The target is a DUF2218 domain-containing protein from Maritalea, possibly a single domain of it: MKRSTAIFKTEKGERYLGQLVKHFAHKIDAAYEGDKGYIKFEFGTVNLNADHQGLNMLIDALDQEALDRTKKVTENHLVRFAFREELESLDWEDFSFNA

The starting nanobody, numbered sequentially along its chain: QVQLQESGGGLVQAGGSLRLSCAASGRTSSLKIMGWFRKAPGKEREFVAAIVIIFNVPYYADSVKGRFAFSRDNAKNTVYLQMNSLKPEDTAVYYCVAGENIKPQINSDSSGLYWGQGTQVTVSS

All structures and binding outcomes here are computational predictions, and none has been measured.

The first trial put glycine in place of the nanobody's Pro104, in CDR3, and predicted binding improved greatly. Proline had only grazed the target's Glu93 to Ser96, whereas glycine made backbone-to-backbone hydrogen bonds with Asp94 and Ser96. Glycine has the amide hydrogen and flexibility that proline lacks, which probably let the loop pair with this strand. The binder's Ile106 also gained a backbone bond to Ser96, and its Tyr59 engaged the target's Asp60. This became the working design.

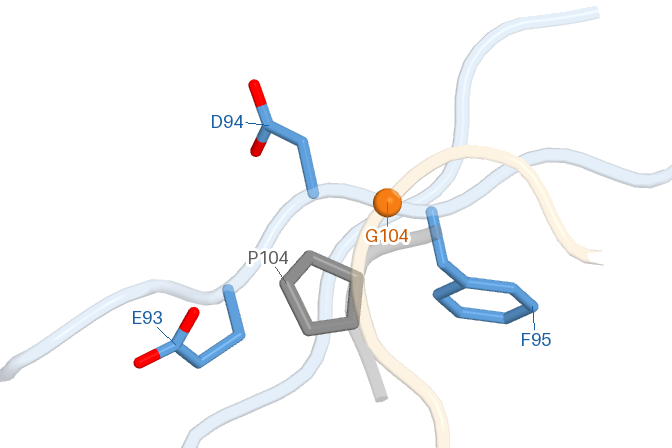
Glycine (orange) in place of Pro104 (gray), with the target's Glu93, Asp94 and Phe95 in blue. Only one of the repeated predictions is pictured each time, with dashes for its possible hydrogen bonds; the discussion ignores those that don't recur across predictions.

Aspartate in place of the neighboring Gln105 sharply reduced predicted binding. Glutamine had rested against the target's Asn98, but aspartate found no lasting partner. A negative charge may be unwelcome near this acidic end of the target.

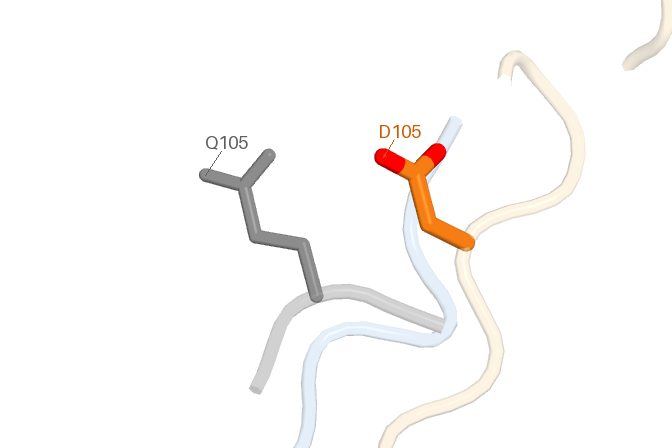
Aspartate in place of Gln105, with the old binder laid onto the new pose and no target residue near enough to draw.

With serine in place of Gln105, predicted binding was essentially unchanged. Serine traded the packing against the target's Asn98 for a hydrogen bond to it, apparently an even exchange. The working design kept glutamine.

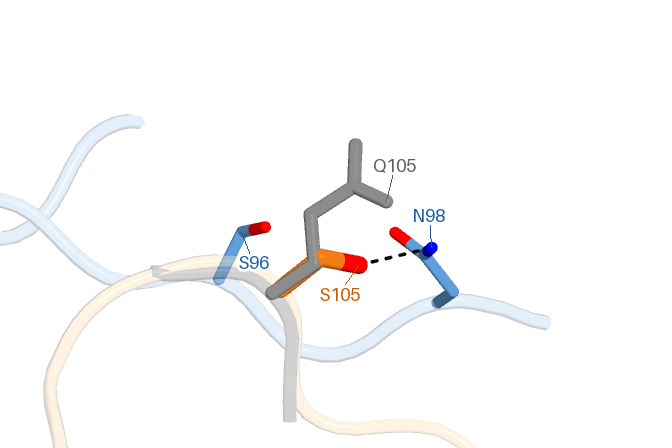
Serine in place of Gln105, beside the target's Ser96 and Asn98.

Leucine in place of Ile106, also in CDR3, improved predicted binding. It preserved the backbone bond to the target's Ser96 and the contact with Phe97, though it gave up Phe95. Elsewhere, the binder's Val52 reached the target's Leu58, and Gln105 settled against Ala99. Moving the side-chain branch away from the backbone may have let the whole interface seat better. Leu106 joined Gly104 in the working design.

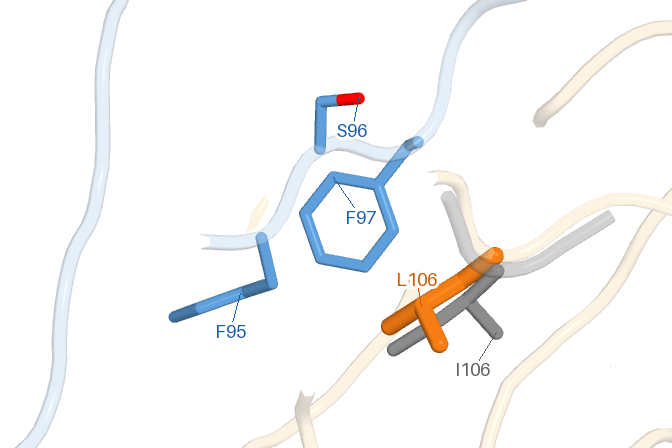
Leucine in place of Ile106, with the target's Phe95, Ser96 and Phe97.

In CDR1, arginine in place of Lys32 left predicted binding about the same. Lysine had no steady partner, while arginine formed a salt bridge with the target's Glu93, and the binder's Ile54 gained packing against Asn49. Salt bridges exposed to water often gain little, which may apply here. The change was not kept.

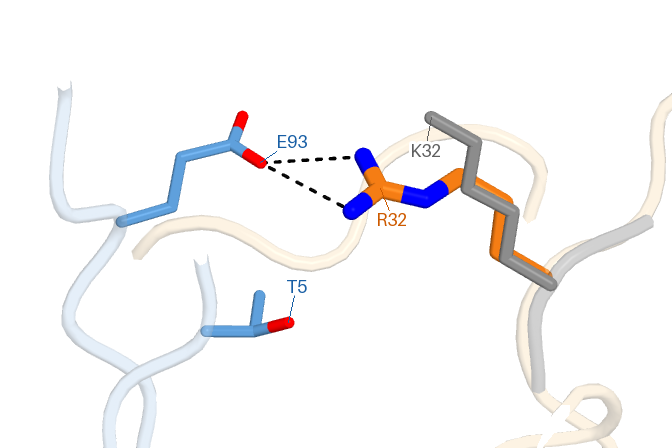
Arginine in place of Lys32, near the target's Thr5 and Glu93.

Valine in place of Leu106 greatly reduced predicted binding. Both residues bonded to the backbone of the target's Ser96 and touched Phe97, so the contacts do not explain the loss. The shorter side chain may simply have filled the space less well.

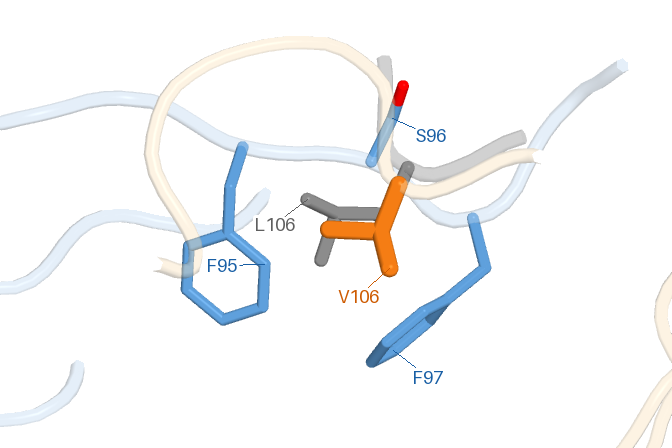
Valine in place of Leu106, alongside the target's Phe95, Ser96 and Phe97.

When tyrosine went in place of Phe55, in CDR2, predicted binding fell steeply. Phenylalanine had lain across the target's Asn47 to Asn49 and Asn56 to Leu58. Tyrosine kept most of this and hydrogen-bonded to the Met57 backbone, but lost Leu48, while the binder's Gln105 left Ala99. The site seems to fit the plain ring too closely to take an added hydroxyl.

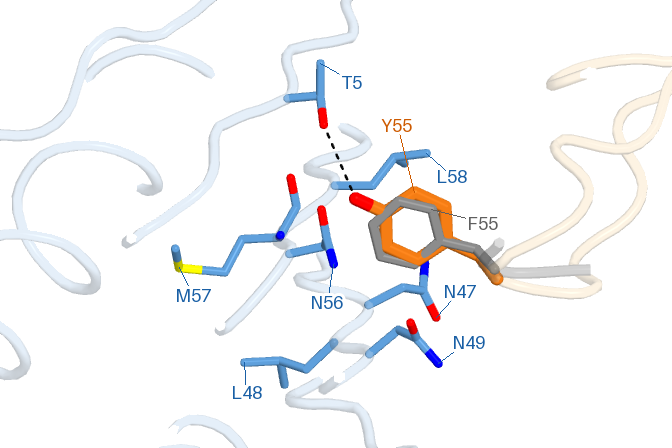
Tyrosine in place of Phe55, among target residues including Asn47, Leu48, Met57 and Leu58.

Phenylalanine in place of Gly104 also reduced predicted binding by a wide margin. The ring reached the target's Phe97 and the backbone bond to Ser96 survived, but the one to Asp94 was lost. CDR2 rearranged too, gaining bonds to the target's Met1 and Arg3 while losing its hold on Leu58 and its bond to Asn49. A bulky residue here probably disturbed the strand pairing.

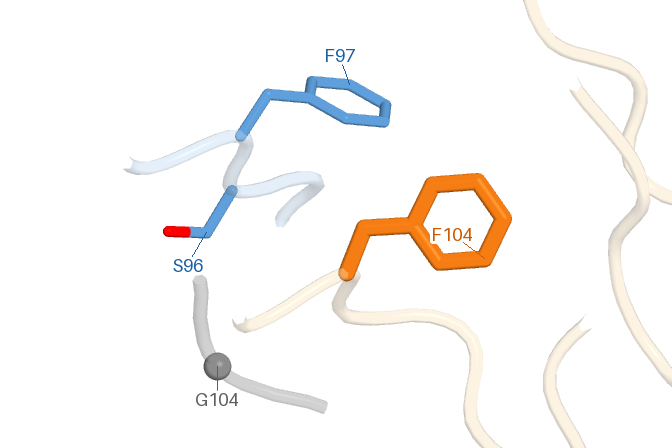
Phenylalanine in place of Gly104, by the target's Ser96 and Phe97, with the old binder laid onto the new pose.

With isoleucine in place of Val52, in CDR2, predicted binding was much reduced. The larger residue added the target's Phe95 to the existing Leu58 contact, and the binder's Leu106 gained a backbone bond with Asn98. However, nearby Ile54 lost its backbone hydrogen bond to the target's Asn49, suggesting that even one extra carbon nudged the loop out of position.

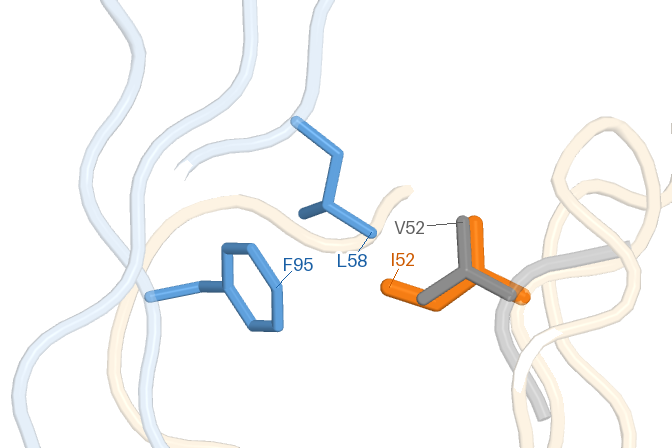
Isoleucine in place of Val52, with the target's Leu58 and Phe95.

Alanine in place of Ile102, in CDR3, strongly reduced predicted binding. Alanine still touched the target's Phe95, presumably over less surface. CDR2 gained contacts with the target's Met1 and Arg3, but Ile54 lost its bond to Asn49, and Tyr59 let go of Leu58 and its bond to Asp60. Isoleucine's bulk may help brace the binder's orientation.

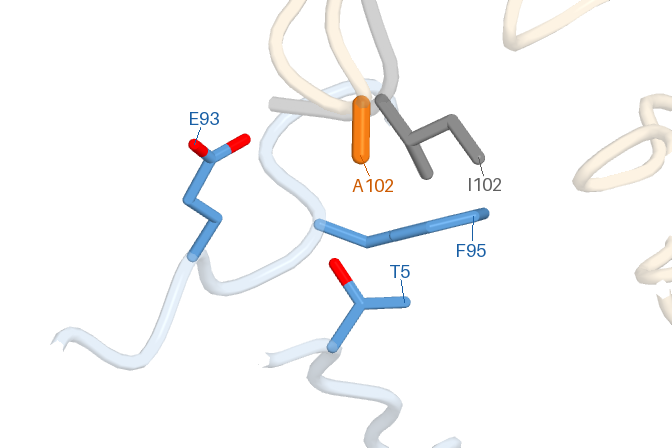
Alanine in place of Ile102, near the target's Thr5, Glu93 and Phe95.

The next trial put asparagine in place of Leu106, and predicted binding dropped far below that of the working design. Asparagine held neither Ser96 nor Phe97 on the target, and the pose shifted. The framework's Phe37 now met Phe97, while CDR2 lost its bonds to Asn49 and Asp60. Although close to leucine in size, a polar amide appears a poor partner for that aromatic ring.

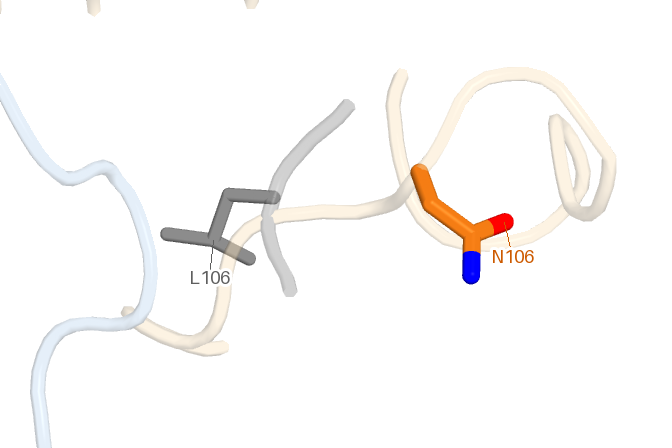
Asparagine in place of Leu106, with the old binder laid onto the new pose and no target residue within drawing range.

Phenylalanine in place of Leu106 likewise brought a large reduction in predicted binding. It retained the target's Ser96 and Phe97 and added a backbone bond with Asn98. Yet the binder's Val52 lost Leu58, Ile54 its bond to Asn49, and Gln105 its contact with Ala99. The ring was probably accommodated at the expense of the surrounding fit.

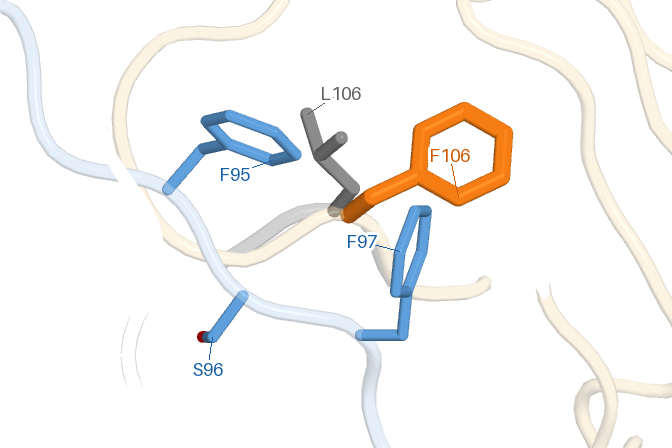
Phenylalanine in place of Leu106, against the target's Phe95, Ser96 and Phe97.

Glutamine in place of Tyr59, in CDR2, reduced predicted binding. Tyrosine had spanned the target's Arg3, Leu58, Asp60 and Phe97, with a hydrogen bond to Asp60. Glutamine touched and hydrogen-bonded to Arg3 alone, and the binder's Val52 lost Leu58 as well. A flexible amide seemingly could not replace the broad ring.

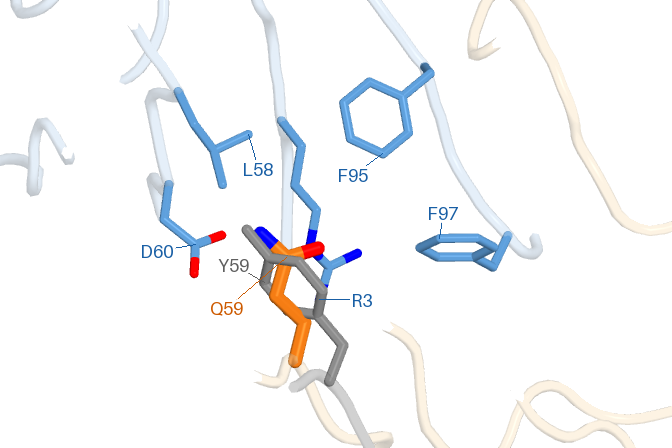
Glutamine in place of Tyr59, with the target's Arg3, Leu58, Asp60, Phe95 and Phe97.

With alanine in place of Phe55, predicted binding was severely reduced, and the complex could no longer be modelled reliably. A methyl group cannot cover the surface from the target's Asn47 to Asn49 and Asn56 to Leu58, so the ring was probably a principal anchor.

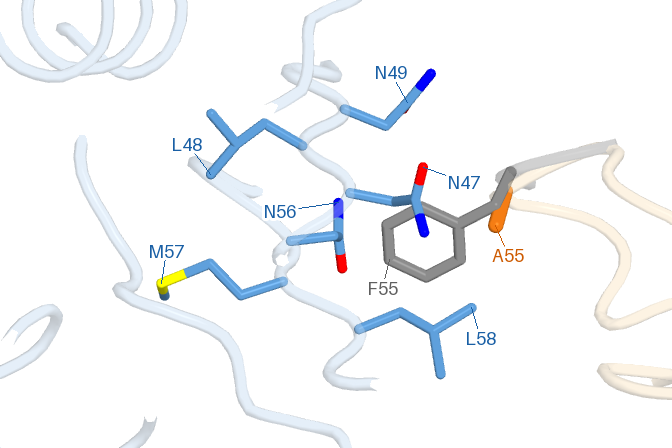
Alanine in place of Phe55, laid onto the earlier design's pose beside the target's Asn47 to Asn49 and Asn56 to Leu58.

Histidine in place of Ile54, next door in CDR2, reduced predicted binding heavily. Isoleucine had leaned on the target's Asn56 and made the backbone bond to Asn49. Histidine only brushed Lys36, Asn49 and Asp51, perhaps because its flat, polar ring could not sit the same way. A new contact between the binder's Ile102 and the target's Thr5 did not compensate.

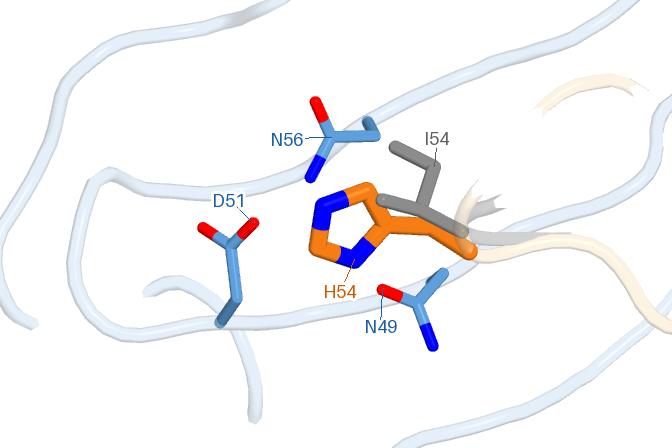
Histidine in place of Ile54, near the target's Asn49, Asp51 and Asn56.

Arginine in place of Tyr59 left predicted binding far weaker, with no trustworthy placement of the binder. Arginine could in principle pair with the target's Asp60, but it would also bring positive charge near Arg3 and remove the ring from Leu58 and Phe97. Without a dependable structure, those explanations remain tentative.

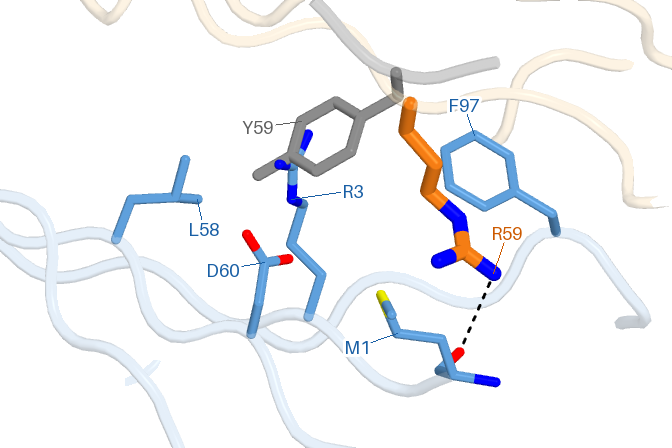
Arginine in place of Tyr59, shown with the target's Met1, Arg3, Leu58, Asp60 and Phe97.

For tyrosine in place of Gln105, the reduction in predicted binding was again large. Glutamine's contact with the target's Ala99 disappeared, and tyrosine made no consistent contact of its own. The binder's Gly104 lost its backbone bonds to Asp94 and Ser96, and Tyr59 lost Leu58. The large ring seems to have unsettled the adjoining strand pairing.

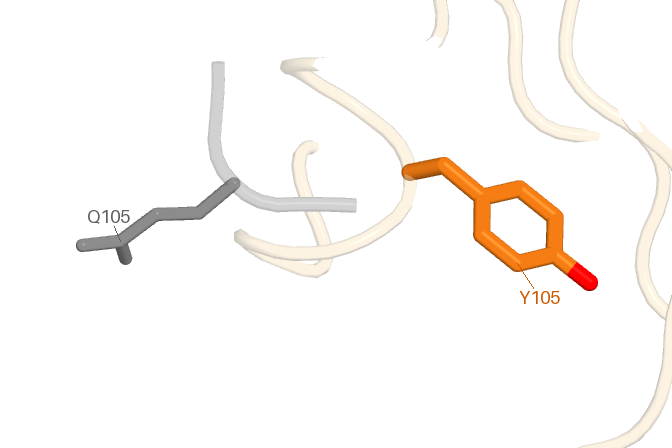
Tyrosine in place of Gln105, with the old binder laid onto the new pose and no target residue close enough to show.

Methionine in place of Val52 substantially reduced predicted binding. Like isoleucine, it touched the target's Phe95 as well as Leu58, but this time the binder's Gln105 lost Ala99. That small difference hardly explains the drop, though both variants suggest there was little room beyond valine.

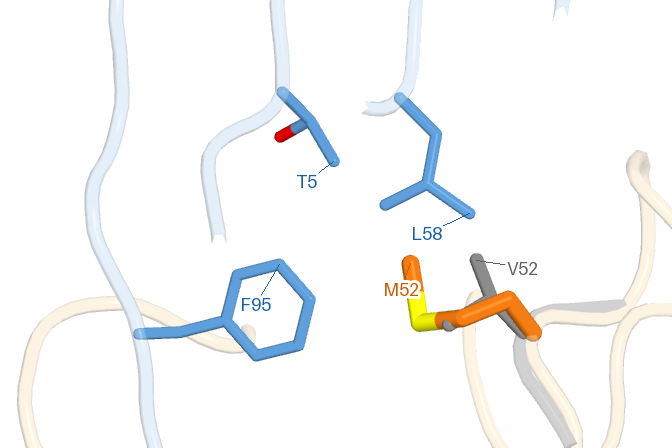
Methionine in place of Val52, with the target's Thr5, Leu58 and Phe95.

The best design overall carried glycine in place of Pro104 and leucine in place of Ile106. Its predicted binding was greatly improved over the start, and its interface was modelled with confidence.

Its sequence: QVQLQESGGGLVQAGGSLRLSCAASGRTSSLKIMGWFRKAPGKEREFVAAIVIIFNVPYYADSVKGRFAFSRDNAKNTVYLQMNSLKPEDTAVYYCVAGENIKGQLNSDSSGLYWGQGTQVTVSS

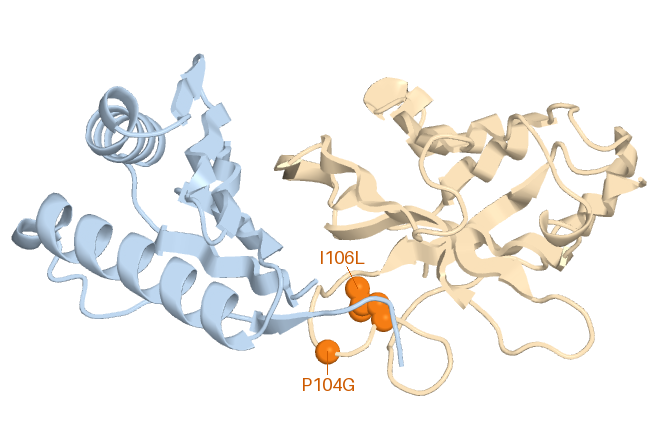
The final complex, with the target pale blue, the binder pale orange and the side chains that differ from the start as orange spheres.

The predictions favor a binder that pairs its CDR3 backbone with the target's Asp94 and Ser96 and covers the neighboring aromatic rings. Glycine at 104 suited that pairing better than proline or phenylalanine. Isoleucine at 102 served Phe95 better than alanine. Leucine at 106 did best against Phe97, which the binder's Ile33, Phe47, Ala50 and Tyr59 also surrounded. Isoleucine was second at 106, while smaller, polar or aromatic replacements did badly. Position 105 accepted neutral, polar glutamine or serine, but not aspartate or tyrosine.

In CDR2, the predictions favor phenylalanine at 55 across the target's Asn47 to Asn49 and Asn56 to Leu58, isoleucine at 54 beside Asn49 and Asn56, compact valine at 52 against Leu58, and tyrosine at 59 to combine ring packing with a hydrogen bond to Asp60. They argue against trimming these aromatic anchors, making them more polar, or adding bulk just to gain a contact, since new contacts often came with the loss of established ones elsewhere.